The target is the acyl carrier protein AcpXL from Pseudomonadota.

Target sequence: MTEEDIRAVFINELVKIAPDLDAQDIGEDERLQDDLGLDSMDILNLVAALHKAFGVSIPEPDYPKIATTRLAVSYLQEMQA

Starting antibody Fv, with VH and VL each numbered sequentially: VH: QVQLQESGPGLVAPSQSLSITCTVSGFSRTVSGVNWVRQPPGKGLEWLGMIWARDKTRYNSALKSRLSISKDNSKSQVFLKMNSLHTDDTARYYCARTYNRLLAYWGQGTTLTVSS VL: DIVLTQSPASLSASVGETVTITCRASGNIDSYLAWYQQKQGKSPQLLVYSASSLADGVPSRFSGSGSGTQYSLKINSLQPEDFGSYYCQHYYSRPYTFGGGTKLEIK

A model of the two together, with the target as the first chain:
Amino acid sequence: MTEEDIRAVFINELVKIAPDLDAQDIGEDERLQDDLGLDSMDILNLVAALHKAFGVSIPEPDYPKIATTRLAVSYLQEMQA
Amino acid sequence: QVQLQESGPGLVAPSQSLSITCTVSGFSRTVSGVNWVRQPPGKGLEWLGMIWARDKTRYNSALKSRLSISKDNSKSQVFLKMNSLHTDDTARYYCARTYNRLLAYWGQGTTLTVSS
Amino acid sequence: DIVLTQSPASLSASVGETVTITCRASGNIDSYLAWYQQKQGKSPQLLVYSASSLADGVPSRFSGSGSGTQYSLKINSLQPEDFGSYYCQHYYSRPYTFGGGTKLEIK
């Protein structure tokens, strides 16, 4: 998958978890919890959704590595390689 | 394009409360990432607070006890309320929308004068 | 809270000069620093973000630099339209804060 494809799928899964977000307004460096308002349960649901979508298991110590869209796309791209 | 317009009472007496409305257009069905900034005459910019998705709010620590920010997504409006007004609260009040944590879109501002 | 100390508070310069405005943070802000221009009677406009990245449509005569606690905005070959006030602002942590501003007057 290209970086753009990964980003599109990630944003789609993110707005499914938090449907009050607007996909067009999610910036690369906005933090999922501090800026977008996801709580710990939302992060767990997102991690599960990303596992289904990308086949990537994200252990809890790696959650800081997906804290923004930019970080998450980079993480998923590396782990699919 | 995203546009913001502030509206407020113009003149308010000391000890009264202020309510200023920010109307956001060119935005989708949800209003998020709206900040309030004020500027007293001839002085600098002061960040007052913000509201994000899921009604998350943050306030200027010095003013926190007097401030409240809320929104109405159906009207694309964000509200700044400030209690116990002083003459020092005389300023131009701006709303500004965040993009990628930056204050990228600004309204024209509305002037509040606090005078007896 | 992180305090931004901006200097100078005011500055007069001629068209064609190069000027530098500085912004010092009371703690590390990791280049989460923006610069805004405000022309008289107008709303602030974003010039620089991430310490050194120019916002869309900003002329290349503007440049930002710095890291940690020390930042600067440089305007090369000053033009008449550059007259106004300039503010630094950090977005490293909440609350966000602005510097005190620099009023740039053209001689």
């Amino acid at each position: 998958m290209t970086e753009e494809d990964i980003r599109a799928v990630f944003i789609n899964e993110l707005v499914k978890i938090a449907p009050d977000l607007d996909a067009q307004d999610i910036g690369e460096d906005e933090r999922l919890q501090d800026d977008l308002g996801l709580d710990s349960m939302d992060i767990l649901n997102l991690v599960a959704a990303l596992h289904k979508a990308f086949g990537v298991s994200i252990p809890e110590p790696d959650y800081p590595k997906i804290a923004t869209t930019r970080l998450a796309v980079s993480y998923l791209q590396e782990m699919q390689a | 394009q995203v546009q913001l317009q502030e509206s407020g009472p113009g003149l308010v007496a000391p000890s009264q409360s202020l309510s200023i409305t920010c109307t956001v257009s060119g935005f989708s069905r949800t209003v998020s990432g709206v900040n309030w900034v004020r500027q007293p005459p001839g002085k600098g910019l002061e960040w007052l607070g913000m509201i994000w998705a899921r009604d998350k709010t943050r306030y200027n620590s010095a003013l926190k006890s007097r401030l409240s920010i809320s929104k109405d997504n159906s009207k694309s409006q964000v509200f700044l309320k400030m209690n116990s007004l002083h003459t020092d609260d005389t300023a131009r009040y701006y709303c500004a929308r965040t993009y990628n944590r930056l204050l990228a879109y600004w309204g024209q501002g509305t002037t509040l004068t606090v005078s007896s | 809270d992180i305090v931004l100390t901006q200097s100078p508070a005011s500055l007069s310069a001629s068209v064609g000069e190069t000027v530098t405005i500085t912004c010092r943070a009371s703690g590390n802000i990791d280049s989460y620093l923006a610069w805004y221009q405000q022309k008289q009677g107008k709303s602030p406009q974003l010039l620089v973000y991430s310490a050194s990245s120019l916002a869309d449509g900003v002329p290349s005569r503007f440049s930002g630099s710095g890291s940690g606690t020390q930042y600067s905005l440089k305007i090369n070959s000053l033009q008449p339209e550059d007259f106004g006030s300039y503010y630094c602002q950090h977005y490293y942590s909440r609350p966000y804060t602005f510097g005190g501003g620099t009023k740039l007057e053209i001689k």

All structures and binding changes here are computed predictions, not measurements.

## Variant 1: VH R101L

If we make VH R101L in CDR-H3, do we lose affinity? No, we are predicted to gain a great deal. The starting design has no reliable pose, whereas VH L101 settles against target E30 and D35. A compact hydrophobic side chain may fit between these acids better than a long arginine. This variant becomes the working design.

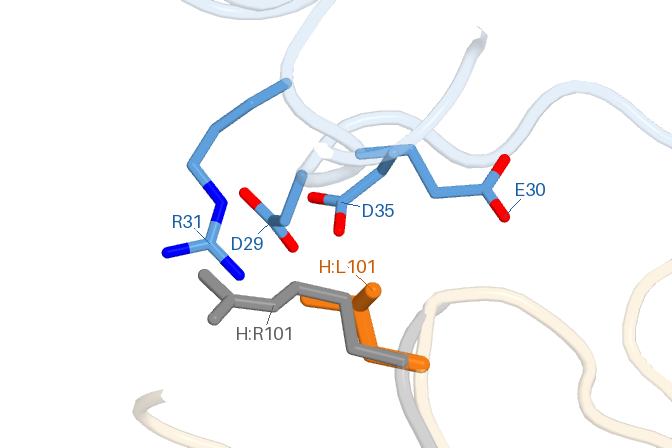
VH R101L near target D29, E30, R31 and D35, with the old side chain gray, the new one orange and target residues blue. In every panel, a dashed line is a polar contact in that particular model; the text goes by what most predictions agree on, which may be fewer bonds.

## Variant 2: VH G33K

Is VH G33K in CDR-H1 beneficial, detrimental or neutral? Beneficial, by prediction. Glycine makes no lasting contact. Lysine forms salt bridges with target D25 and E30 and hydrogen-bonds to the D25 backbone, apparently supplying a positive charge where these acids can share it. The edit is carried forward.

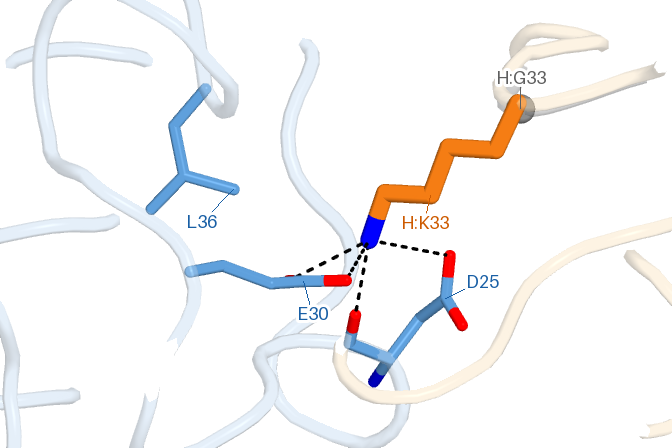
VH G33K with target D25, E30 and L36.

## Variant 3: VH N100G

Does VH N100G in CDR-H3 outperform the working design? No, it is predicted to underperform. Asparagine rests on target G27 and D29 and hydrogen-bonds to the E28 and D29 backbone, to D29 itself and, through its own backbone, to E30. Glycine only grazes this loop. New contacts from VL Y32 and Y91 to target R31 evidently fail to compensate, so VH N100 stays.

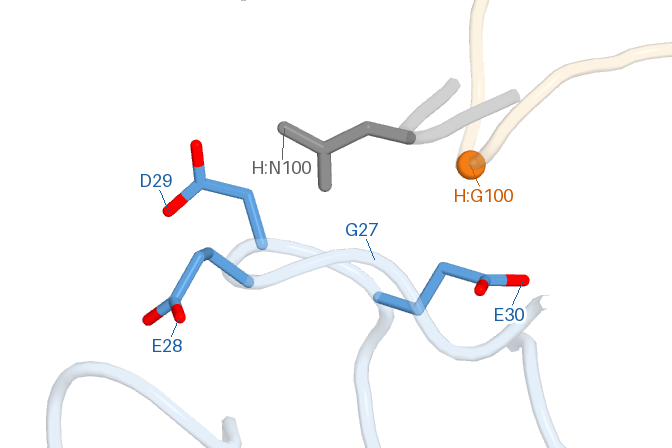
VH N100G with target G27, E28, D29 and E30.

## Variant 4: VH L101R

Is VH L101R likely to harm binding? Yes, the predicted harm is large. The leucine's packing on target E30 and D35 goes, and no dependable pose remains. Even with VH K33 present, nearby acids do not make this a good site for arginine. Leucine stays.

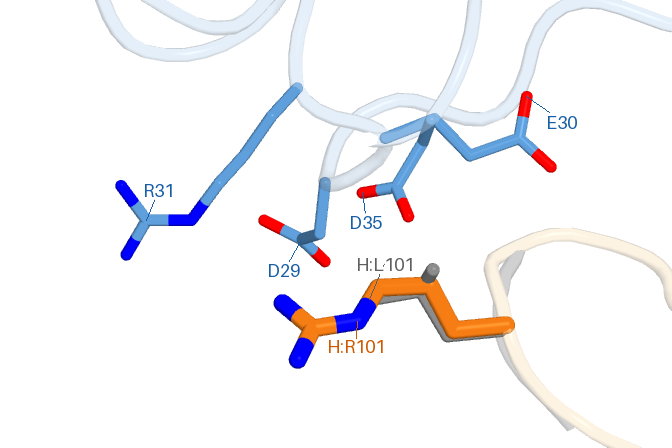
VH L101R with target D29, E30, R31 and D35.

## Variant 5: VH R97S

If we make VH R97S in CDR-H3, do we lose affinity? Yes, predicted affinity falls. Arginine forms a salt bridge with target D25, while short, neutral serine makes no stable contact. Elsewhere, VH K56 meets target G37 and VH N100 loses its backbone bond to target E30. The missing charge pair is the likeliest cause, and arginine is retained.

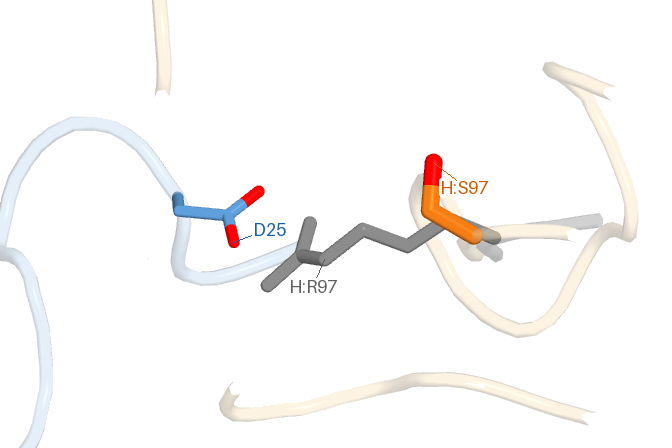
VH R97S with target D25.

## Variant 6: VH F27R

Which word fits VH F27R in CDR-H1: beneficial, detrimental or neutral? Detrimental, and the predicted loss is large. Phenylalanine lies against target D25. Arginine forms a salt bridge there and hydrogen-bonds to target Q24, and VH T30 and S32 gain contacts too. However, VH W52 and A53 lose their hold on target D34, D35 and L36. The ring may support a pose that keeps CDR-H2 engaged, so it stays.

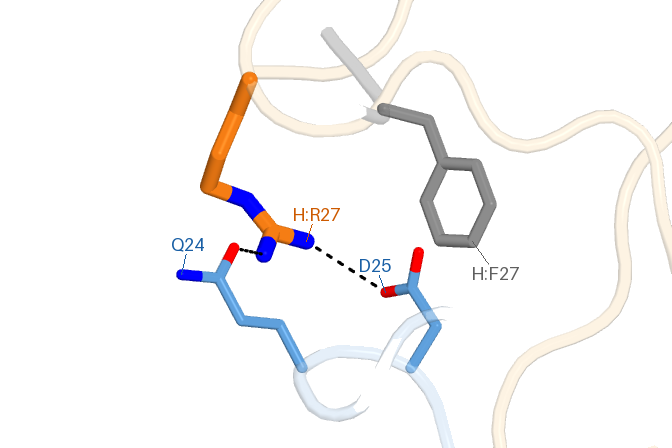
VH F27R with target Q24 and D25, the old binder overlaid on the new pose.

## Variant 7: VH N100Q and VL Y96K

Does pairing VH N100Q with VL Y96K in CDR-L3 beat the working design? No, it is predicted to do far worse. The asparagine's hydrogen bonds and the tyrosine's faint contact with target R31 and D35 give way to an uncertain pose. Glutamine may be too long for the same bonds, but either edit could be responsible. Neither is kept.

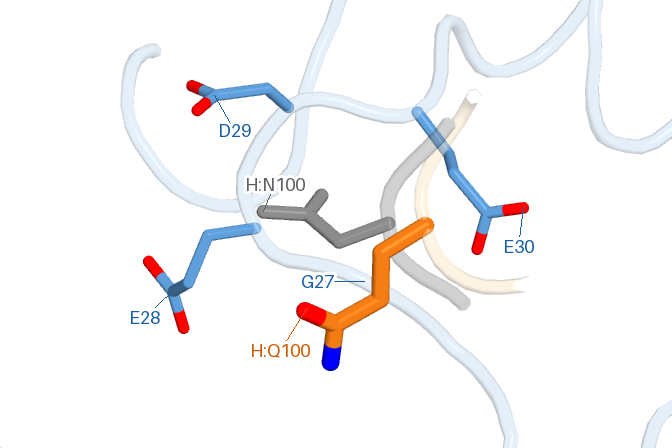
VH N100Q with target G27, E28, D29 and E30.

## Variant 8: VH R54H and N100L

Are VH R54H in CDR-H2 and VH N100L together likely to harm binding? Yes, severely, according to the prediction. VH R54 forms salt bridges with target D20 and D42, and packs on G37 while hydrogen-bonding to its backbone. Histidine is shorter and mostly uncharged, and leucine lacks the amide of VH N100. No reliable pose emerges, and the blame cannot be divided. Both edits are dropped.

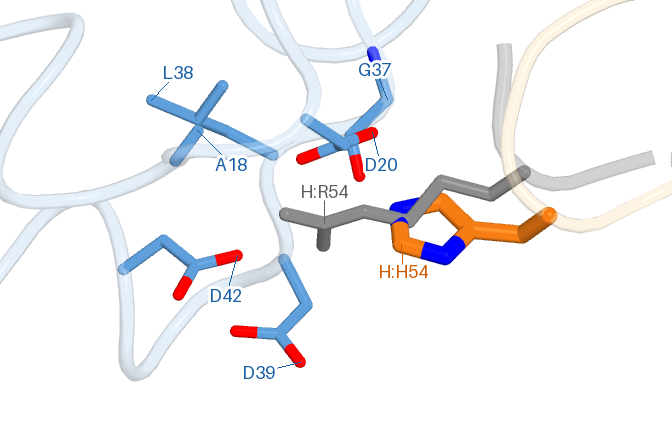
VH R54H with target A18, D20, G37, L38, D39 and D42, the variant overlaid on the earlier pose.

## Variant 9: VH T30I

If we make VH T30I in CDR-H1, do we lose affinity? No, predicted affinity is about the same. Threonine brushes target D20 and isoleucine packs against it, while VH N100 loses its backbone bond to target E30. Extra hydrophobic bulk beside this aspartate seems to add little. The working design is unchanged.

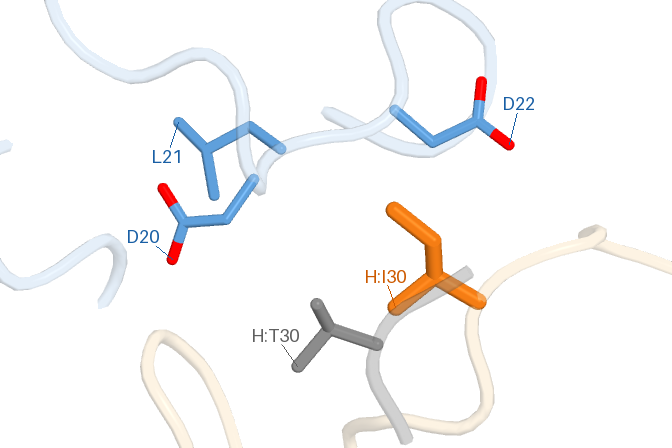
VH T30I with target D20, L21 and D22.

## Variant 10: VH R54Q and L101F

Is the combination of VH R54Q and L101F beneficial, detrimental or neutral? Strongly detrimental, by prediction, with no trustworthy pose. Glutamine cannot reproduce the arginine's salt bridges to target D20 and D42, and phenylalanine may crowd the spot where leucine meets target E30 and D35. Neither edit is tested alone, and neither is adopted.

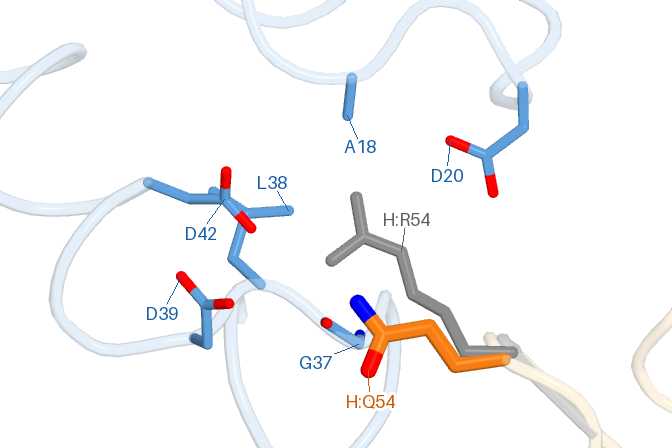
VH R54Q with target A18, D20, G37, L38, D39 and D42, the variant overlaid on the earlier pose.

## Variant 11: VH N100Y

Does VH N100Y outperform the working design? No, it is predicted to fall far short. Tyrosine spreads across target D25, I26, G27 and E30, and the VL Y91 backbone bonds to target R31, but the asparagine's hydrogen bonds vanish. Together with the glycine result, this suggests that a small, well-placed amide matters more here than bulk. Asparagine stays.

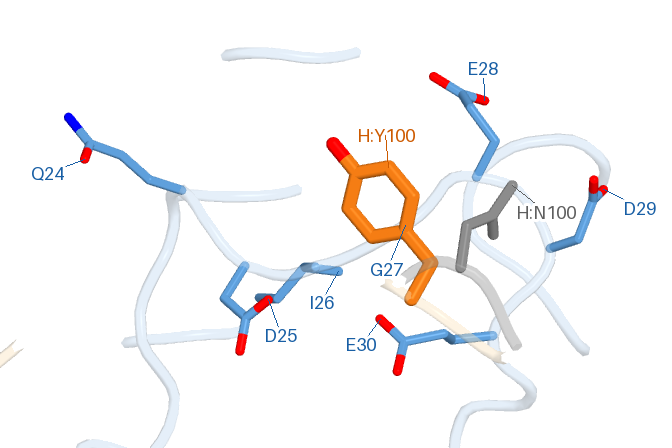
VH N100Y with target Q24 through E30.

## Variant 12: VH R29L

Is VH R29L in CDR-H1 likely to harm binding? Yes, a large loss is predicted. Arginine hydrogen-bonds to the backbone of target P19 and L21. A leucine side chain cannot do so, and the pose becomes unreliable. These bonds probably anchor CDR-H1, and arginine is retained.

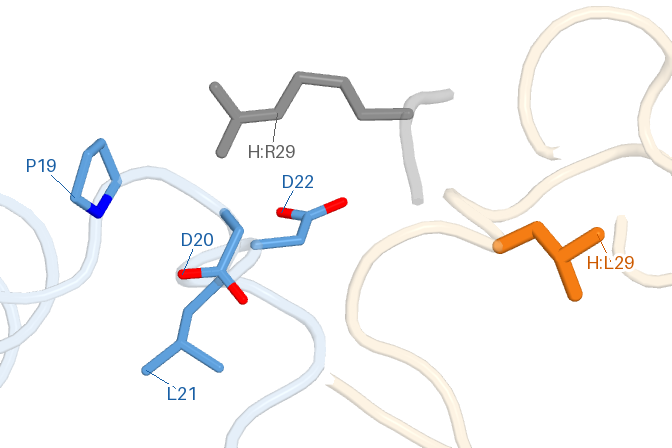
VH R29L with target P19, D20, L21 and D22, the variant overlaid on the earlier pose.

## Variant 13: VH A104L and VL Y92D

If we make VH A104L in CDR-H3 and VL Y92D in CDR-L3, do we lose affinity? No, we are predicted to gain it. VH position 104 has no persistent contact either way, and VL position 92 keeps its backbone hydrogen bond to target R31. VH K33 now packs on target D25, while VH N100 loses its backbone bond to target E30. These contacts do not clearly explain the gain, and neither edit can be credited alone. Both enter the working design.

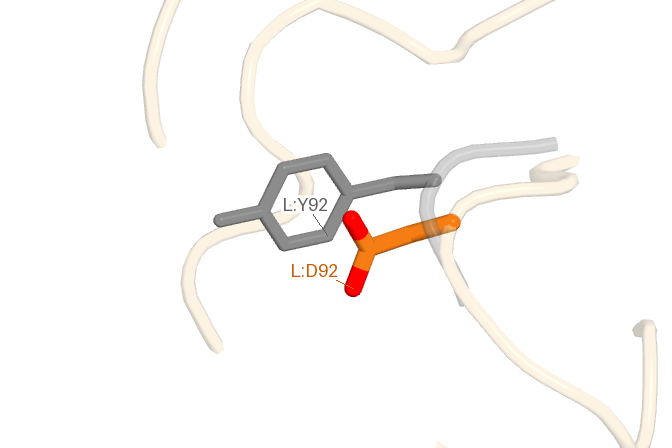
VL Y92D, with no target residue near enough to be drawn.

## Variant 14: VH R58H

Is VH R58H in CDR-H2 beneficial, detrimental or neutral? The prediction is detrimental. Arginine has no stable contact, and histidine only skims target D34. VH W52, R54 and L101 gain some packing, but VH W52 loses its hydrogen bond to the target D34 backbone. That loss, or reduced positive charge near an acidic surface, may be the cause. Arginine stays.

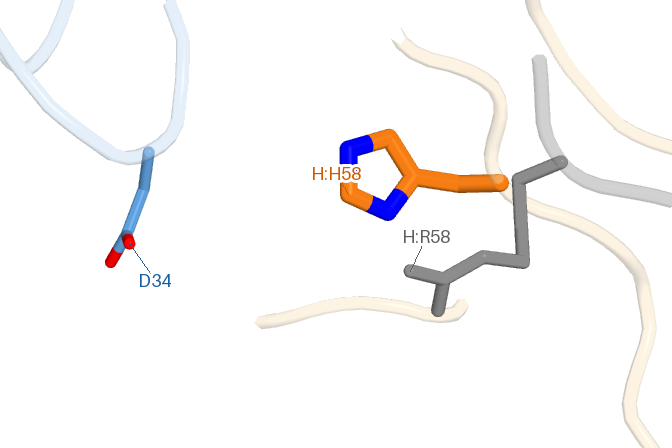
VH R58H with target D34.

## Variant 15: VL Y96W

Does VL Y96W outperform the working design? No, it is predicted to underperform. Neither ring holds a contact with the target, so the effect is probably indirect. VH K33 stops packing on target D25, while VH W52 bonds to the target D35 backbone and VH K56 meets target G37. The larger ring may nudge neighboring loops. Tyrosine is kept.

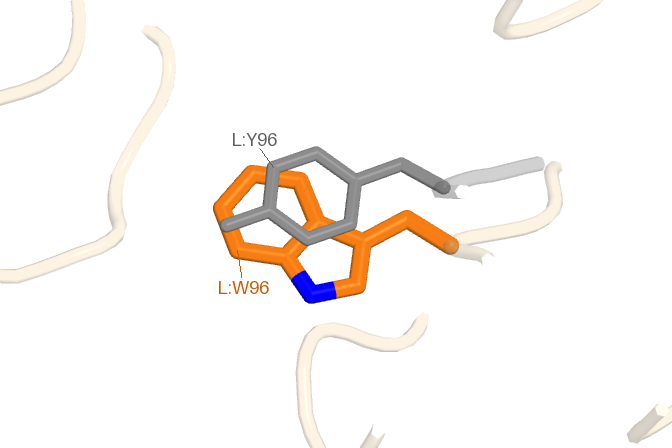
VL Y96W, with no target residue near enough to be drawn.

## Variant 16: VH R97Y

Is VH R97Y likely to harm binding? Yes, it is predicted to be harmful. The salt bridge to target D25 becomes a neutral hydrogen bond, and added packing of VH L101 on target D29 does not make up for it. As with serine, the result suggests that this position needs its charge. The edit is dropped.

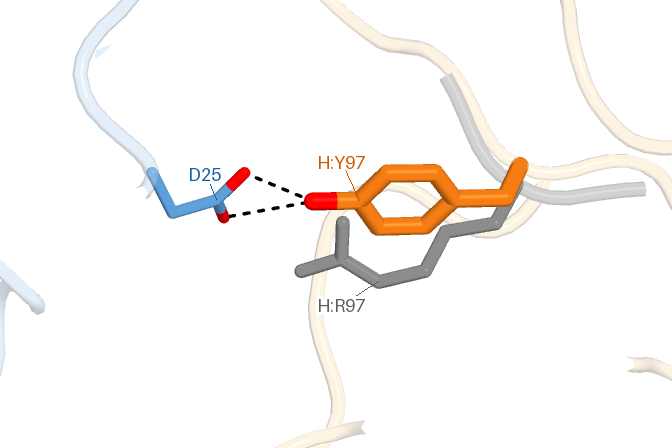
VH R97Y with target D25.

## The final design

Variant 13 is the best overall, carrying VH G33K, R101L and A104L and VL Y92D. It is predicted to bind far better than the start, with moderate confidence in its interface.

Final sequence: VH: QVQLQESGPGLVAPSQSLSITCTVSGFSRTVSKVNWVRQPPGKGLEWLGMIWARDKTRYNSALKSRLSISKDNSKSQVFLKMNSLHTDDTARYYCARTYNLLLLYWGQGTTLTVSS VL: DIVLTQSPASLSASVGETVTITCRASGNIDSYLAWYQQKQGKSPQLLVYSASSLADGVPSRFSGSGSGTQYSLKINSLQPEDFGSYYCQHYDSRPYTFGGGTKLEIK

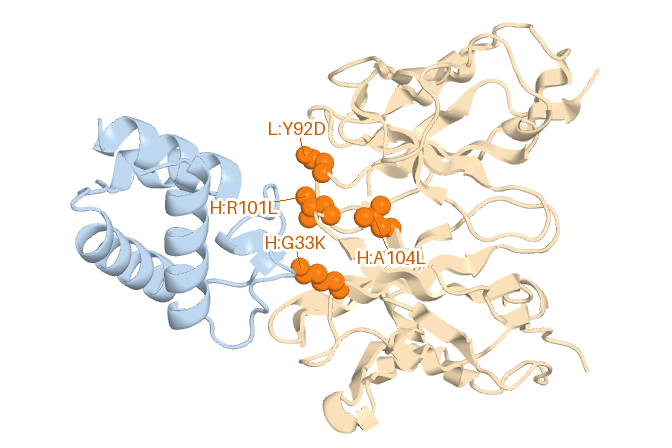
The final complex, with the target pale blue, the binder pale orange and side chains that differ from the start as orange spheres.

## What AcpXL wants from a binder

The predictions favor positive charge at specific places on this acidic surface: VH K33 between target D25 and E30, and VH R97 at target D25. VH R54 pairs with target D20 and D42, and VL R94 with target D35, though neither is tested alone.

They also favor hydrogen bonds to the target's loop backbone, from the long VH R29 at target P19 and the small amide of VH N100 at target E28 and D29. Packing calls for leucine at VH 101, against target E30 and D35, and phenylalanine at VH 27, against target D25. VH W52, A53 and Y99 and the VL D92 backbone complete the modelled interface.

The predictions argue against arginine at VH 27 or 101, removing the charge at VH 97, and trading the hydrogen bonds of VH R29 or N100 for bulk. They also favor keeping VH R58 and VL Y96, although neither holds a direct contact.